Designing a minibinder against bovine S100-A7

The binder covers a largely helical surface of bovine protein S100-A7, where nonpolar side chains from near both ends of the chain lie beside a polar edge bearing histidines. The binder has 94 residues, and its third helix makes most of the starting contacts. All structures and outcomes here are computed predictions, not experimental measurements.

Target sequence: SSSQLEQAITDLINLFHKYSGSDDTIEKEDLLRLMKDNFPNFLGACEKRGRDYLSNIFEKQDKNKDRKIDFSEFLSLLADIATDYHNHSHGAQLCSGGNQ

Starting binder: MSLKEIKKILADIVALADKIDKNPKLRLKPEEQDKVVYTLLDLIKEAKKIEESPESSDDEKKEAKKLMLDLRMVLIPAVREELQLRKEAAEAAQ

Co-folded model of the target and the binder:
Amino acid sequence: SSSQLEQAITDLINLFHKYSGSDDTIEKEDLLRLMKDNFPNFLGACEKRGRDYLSNIFEKQDKNKDRKIDFSEFLSLLADIATDYHNHSHGAQLCSGGNQ
Amino acid sequence: MSLKEIKKILADIVALADKIDKNPKLRLKPEEQDKVVYTLLDLIKEAKKIEESPESSDDEKKEAKKLMLDLRMVLIPAVREELQLRKEAAEAAQ
């Protein structure tokens, strides 16, 4: 049987593959769709702060500049979002934009 | 901090998560889970230093990169648990 941690990891892998292509990467347009589908509240908070989070994603994450991200880059993106929610729980505004 | 030390701490965090899964009465308090999250963030910083260090071998840089993947995989659910614990504590105070 799977632990809660193992299930969470499996869920992350499944989420990635829902939007990735046969080359196991997510293209820019598919990542934008992923974010709108799964993080509407986070994006809404960014919009209220005048931040275009979606425009910044590939500058920070796409090291090979081909408008695709692999699983490792996807996890880095999610970790940044998780960190932002963590900071929000401590009183920061959601989507404060700081790199950690 | 060395890769070996980072791996040991990560293994301890994963073992703790497994213990809690088997006995939910051992669930951490929100402030304790917060420390787990900060620990994971610090470990990611340390692994990144190793990956970026000119003193690290190619094998060490590859290992550090894999370890950052593993650390992030654990960080995401660790934050989810912290947020859940805080939500439960807030609801209990109503």

Each design mutates the baseline, meaning the best binder so far, and is compared with it.

1. What L75Y does to predicted binding is reduce it. In helix 3, the binder's Leu75 rests against target Ala79. With tyrosine there, no reliable pose emerges, so contacts cannot explain the loss. The starting binder remains the baseline.

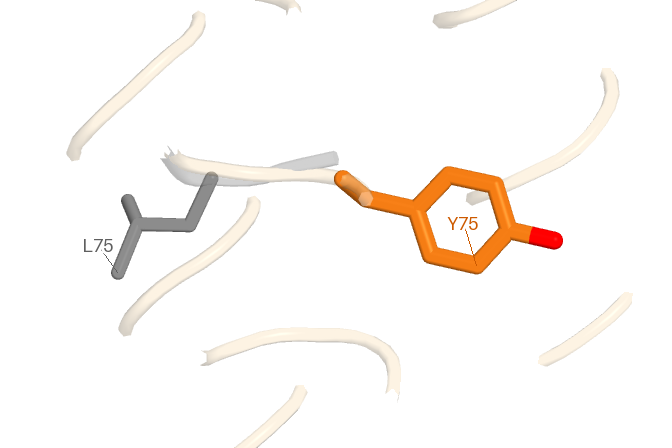
L75Y, with the old binder laid onto the new pose, the old side chain gray and the new orange; target residues, blue in other close-ups, are too distant to draw. Each close-up shows one of several predicted models, with close polar atoms joined by dashes; some don't hold up in repeat predictions, and the text doesn't count them.

2. The binder bearing Y38N/M73I is predicted to engage the target far more tightly, and becomes the baseline. In helix 2, Asn38 hydrogen-bonds to target His86, where tyrosine only packed. Binder Ile73 keeps methionine's contacts with target Ile9 and Leu75. The new bond may help, but neither mutation can be credited alone.

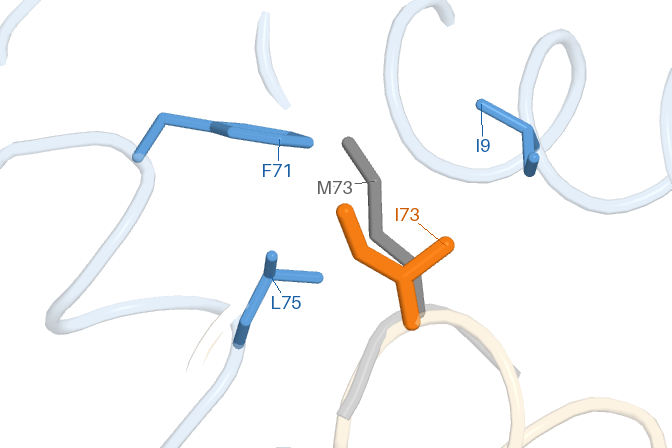
M73I beside target Ile9, Phe71 and Leu75.

3. Of the baseline and the D21S/D34E variant, the better predicted binder is the baseline, by far. Its Asp21, in helix 1, touches target Ser3 and hydrogen-bonds to the backbone of target Gln4, while its Asp34 bonds to target His90. The variant cannot be placed confidently. These polar contacts may depend on side-chain length.

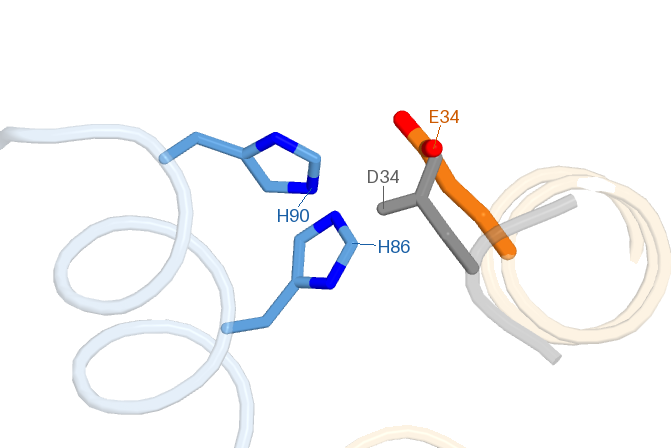
D34E beside target His86 and His90.

4. N38Y/L69V/P77I is worth a look, because it impairs modelled binding. Binder Tyr38 trades the hydrogen bond to target His86 for packing, and the shorter Val69 only grazes target Ser72 and Leu75. Binder Ile77 reaches target Leu5 as well as Ala8, apparently without compensating. The set is discarded.

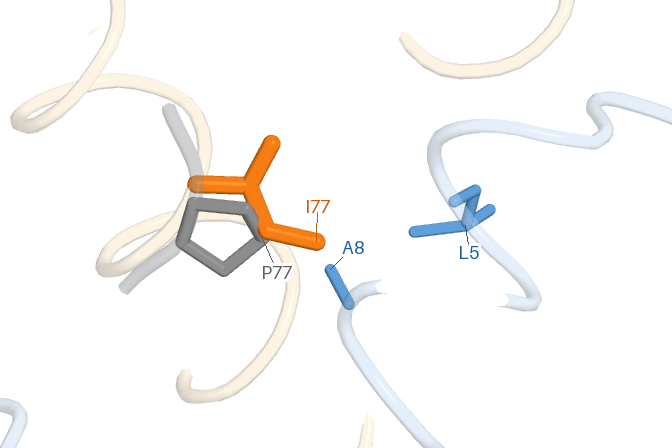
P77I beside target Leu5 and Ala8.

5. The predicted affinity of D21T/R72M/L75Y comes out far behind the baseline. The replaced residues touch two regions: binder Asp21 meets target Ser3 and Gln4, while binder Arg72 and Leu75 between them cover target Ser76 and Ala79. The variant has no dependable pose, and blame cannot be divided.

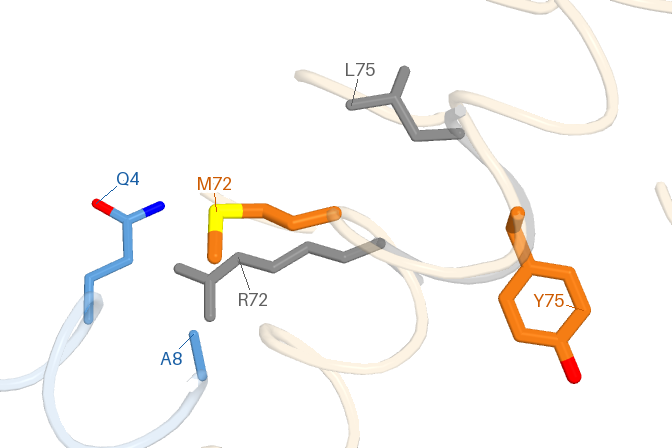
R72M/L75Y, with the old binder laid onto the new pose, beside target Gln4 and Ala8.

6. As a result of R72L, computed affinity decreases sharply. Binder Arg72 lies against target Ser76 and Ala79, and with leucine the pose becomes uncertain. Arginine offers a long packing surface as well as charge, which this baseline may rely on.

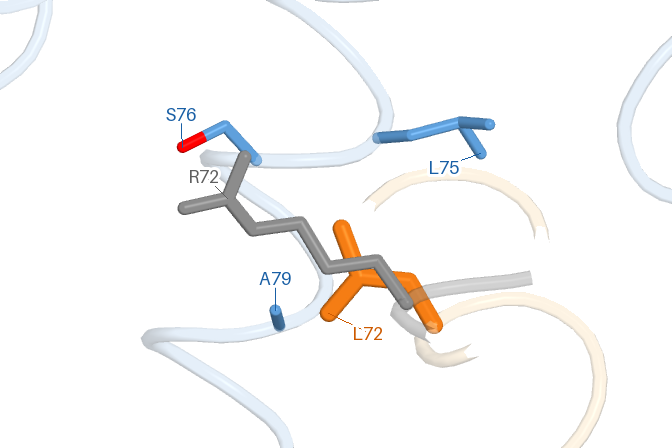
R72L beside target Leu75, Ser76 and Ala79.

7. What P77I alone does to predicted binding is essentially nothing. Isoleucine adds target Leu5 to proline's contact with target Ala8, and binder Asp18 gains hydrogen bonding to target Ser1. However, binder Val14 leaves target Leu5 and binder Val79 leaves target His86. Gains and losses may cancel, and proline stays.

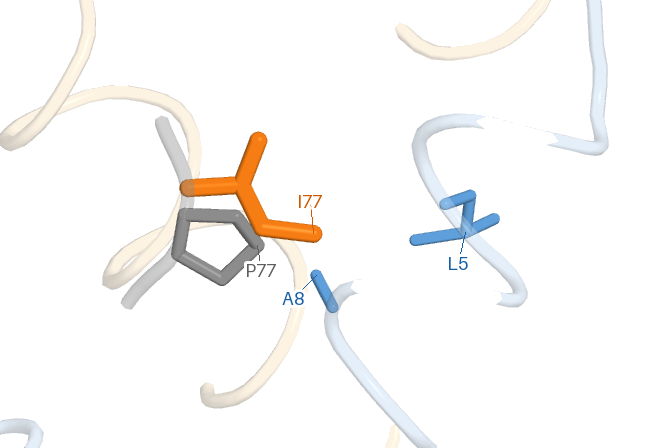
P77I with target Leu5 and Ala8.

8. The binder bearing N38Y/L75Y/P77I is expected to engage the target more tightly, and all three mutations carry forward. Binder Tyr75 still covers target Ala79, and hydrogen-bonds to target Thr83, which leucine's side chain cannot do. Binder Tyr38 packs against target His86, now bonded by binder Asp34, and binder Ile77 touches target Ala8. Neither L75Y nor P77I helps alone on earlier baselines, so the benefit appears to depend on context.

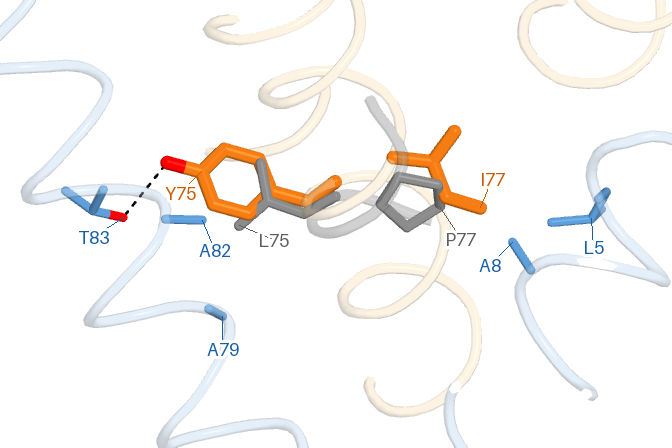
L75Y/P77I beside target Leu5, Ala8, Ala79, Ala82 and Thr83.

9. Between the new baseline and its R72L variant, predicted binding favors neither. Leucine keeps arginine's contact with target Leu75 and loses target Ser76. The contrast with design 6 suggests that the remodelled interface tolerates this loss better. Arginine is retained.

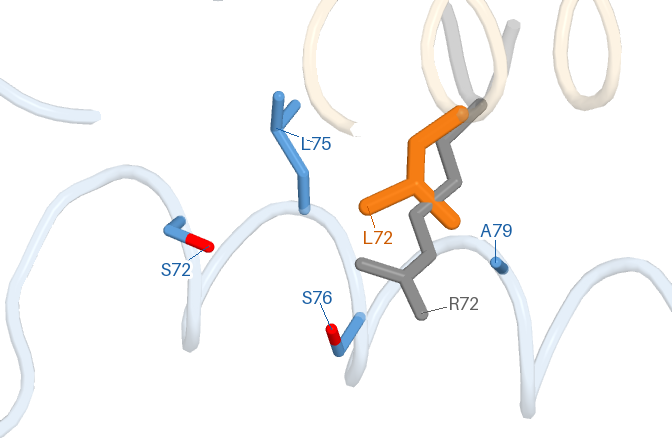
R72L beside target Ser72, Leu75, Ser76 and Ala79.

10. L69Y is worth a look, because it slightly impairs predicted binding. The ring extends this helix 3 position's contacts from target Leu75 to target Phe71 and Ser72. Meanwhile binder Val14 loses target Leu5, and binder Ile73 loses target Leu12. Extra bulk may disturb packing elsewhere, and the baseline stands.

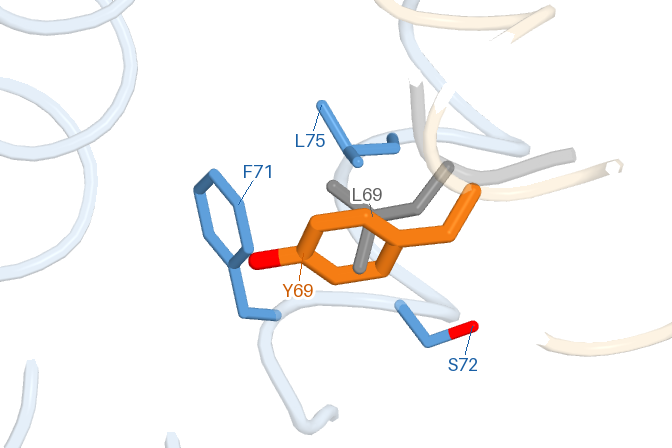
L69Y beside target Phe71, Ser72 and Leu75.

11. The computed affinity of L69A/R72Y comes out behind the baseline. Binder Ala69 scarcely reaches target Leu75, although binder Tyr72 keeps arginine's partners and adds target Ala79. Alanine may be too small, or the ring may fit poorly despite its wider contact.

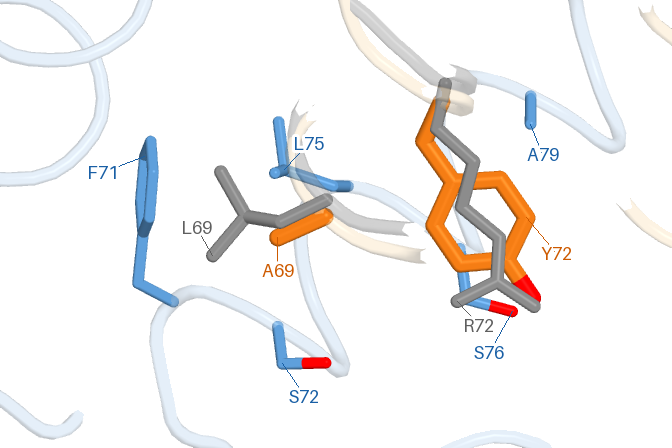
L69A/R72Y beside target Phe71, Ser72, Leu75, Ser76 and Ala79.

12. As a result of L69E/Y75L, predicted affinity decreases greatly. Binder Glu69 exchanges nonpolar contact with target Leu75 for a hydrogen bond to target Ser72. Binder Leu75 loses the bond to target Thr83 and hardly meets target Ala79, while binder Tyr38 and Arg72 also lose their packing. A charge beside a nonpolar patch and the missing tyrosine could both contribute.

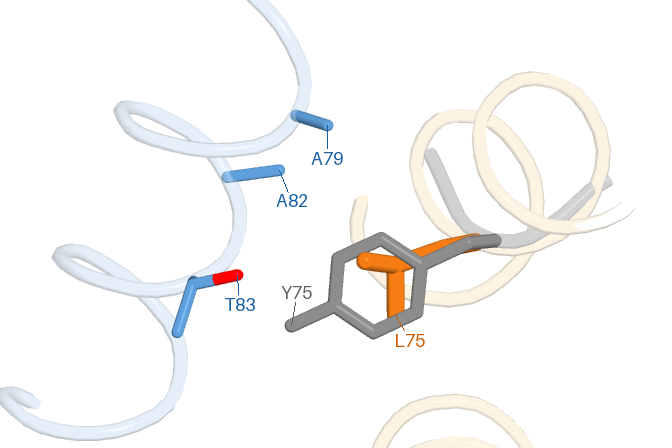
Y75L beside target Ala79, Ala82 and Thr83.

13. What L69V does to modelled binding is improve it slightly, giving a new baseline. Valine touches target Leu75 just as leucine does, so the contacts do not explain the gain. This binder differs from the less favored design 4 only by its Tyr75, which supports a role for that tyrosine in this setting.

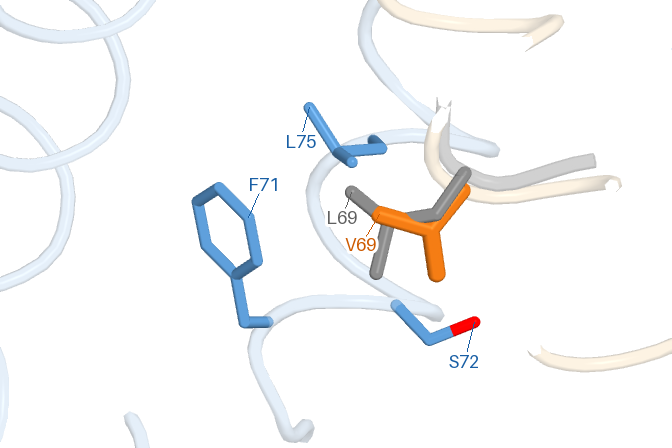
L69V beside target Phe71, Ser72 and Leu75.

14. The binder bearing R72A is predicted to engage the target far less tightly than the baseline. Arginine spans target Leu75, Ser76 and Ala79, whereas alanine only brushes the first. Binder Val69 also loses target Leu75. A methyl group probably leaves too much of this helix uncovered.

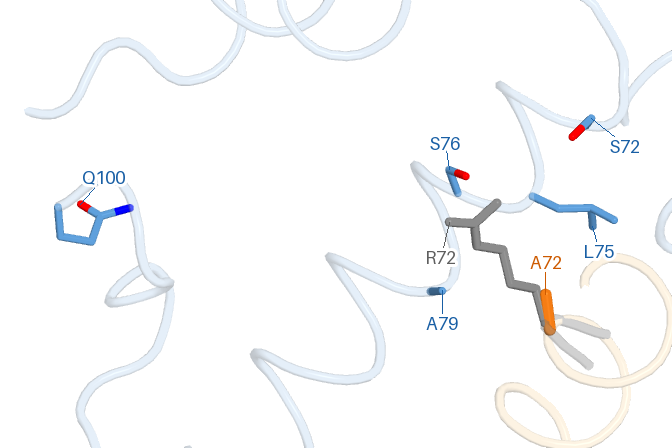
R72A beside target Ser72, Leu75, Ser76, Ala79 and Gln100.

15. Of the baseline and the R72F variant, the better predicted binder is the baseline, by a wide margin. Arginine's packing along target Leu75, Ser76 and Ala79 gives way to an uncertain pose. Size alone seems insufficient, perhaps because a rigid ring cannot follow the surface as a flexible chain does.

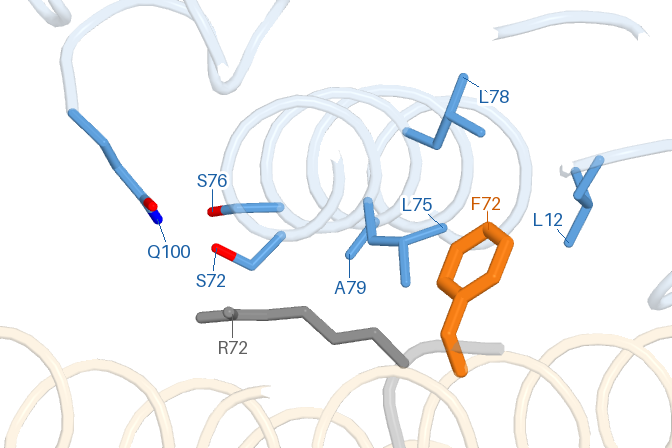
R72F with nearby target residues including Leu75, Ser76 and Ala79.

16. I73M is worth a look, because it improves predicted binding and becomes the baseline. Methionine keeps target Leu12 and Leu75 and exchanges target Ile9 for Phe71, while binder Ile77 picks up target Ile9 and Leu12. The unbranched chain may let both residues settle better. Both mutations of design 2 are now reversed, so this preference may depend on the new neighbors.

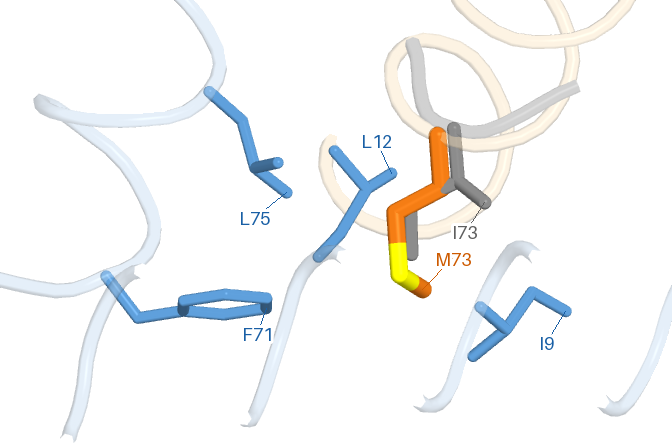
I73M beside target Ile9, Leu12, Phe71 and Leu75.

17. The predicted affinity of I77V comes out about even with the baseline. Valine keeps target Leu5 and Ala8 but loses target Ile9 and Leu12. Binder Met73 also leaves target Leu12, and binder Ile76 takes it up, possibly compensating. Isoleucine stays.

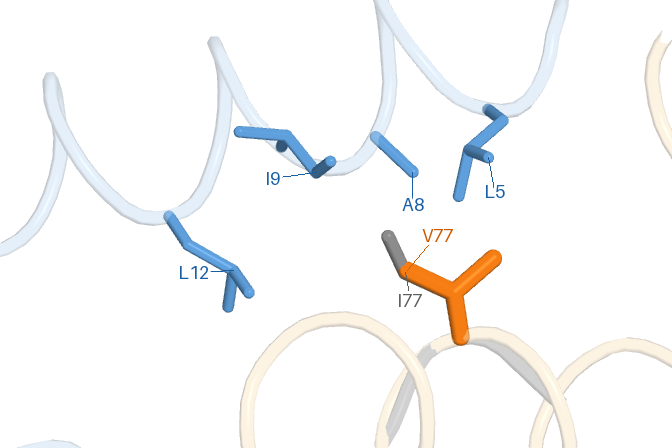
I77V beside target Leu5, Ala8, Ile9 and Leu12.

The best binder overall is design 16. It differs from the start by L69V/L75Y/P77I and is predicted to bind far better, with a confidently modelled interface.

Final binder: MSLKEIKKILADIVALADKIDKNPKLRLKPEEQDKVVYTLLDLIKEAKKIEESPESSDDEKKEAKKLMVDLRMVYIIAVREELQLRKEAAEAAQ

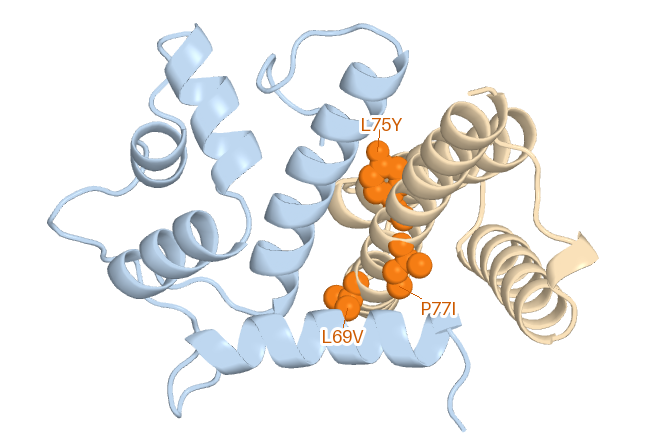
The final complex, with the target pale blue, the binder pale orange and side chains that differ from the start as orange spheres.

For this target, the predictions favor a nonpolar face on binder helix 3. Compact Val69 and flexible Met73 cover target Phe71 and Leu75, and binder Ile76 covers target Leu78 and Ala79. At binder position 77, isoleucine or valine suits target Leu5 and Ala8. With these neighbors, though not in the starting binder, tyrosine is favored at position 75, where it bonds to target Thr83. Arginine is the dependable choice at position 72, with leucine matching it in only one setting.

Around this core, binder Asp21 bonds to the backbone of target Gln4, binder Asp34 to target His86 and His90, and binder Glu82 to target His86, against which binder Val37 and Tyr38 also pack. The predictions disfavor alanine or phenylalanine at binder position 72 and, mildly, tyrosine at 69. From combined mutations only, they also caution against alanine or glutamate at 69 and against replacing the binder's Asp21 and Asp34 together.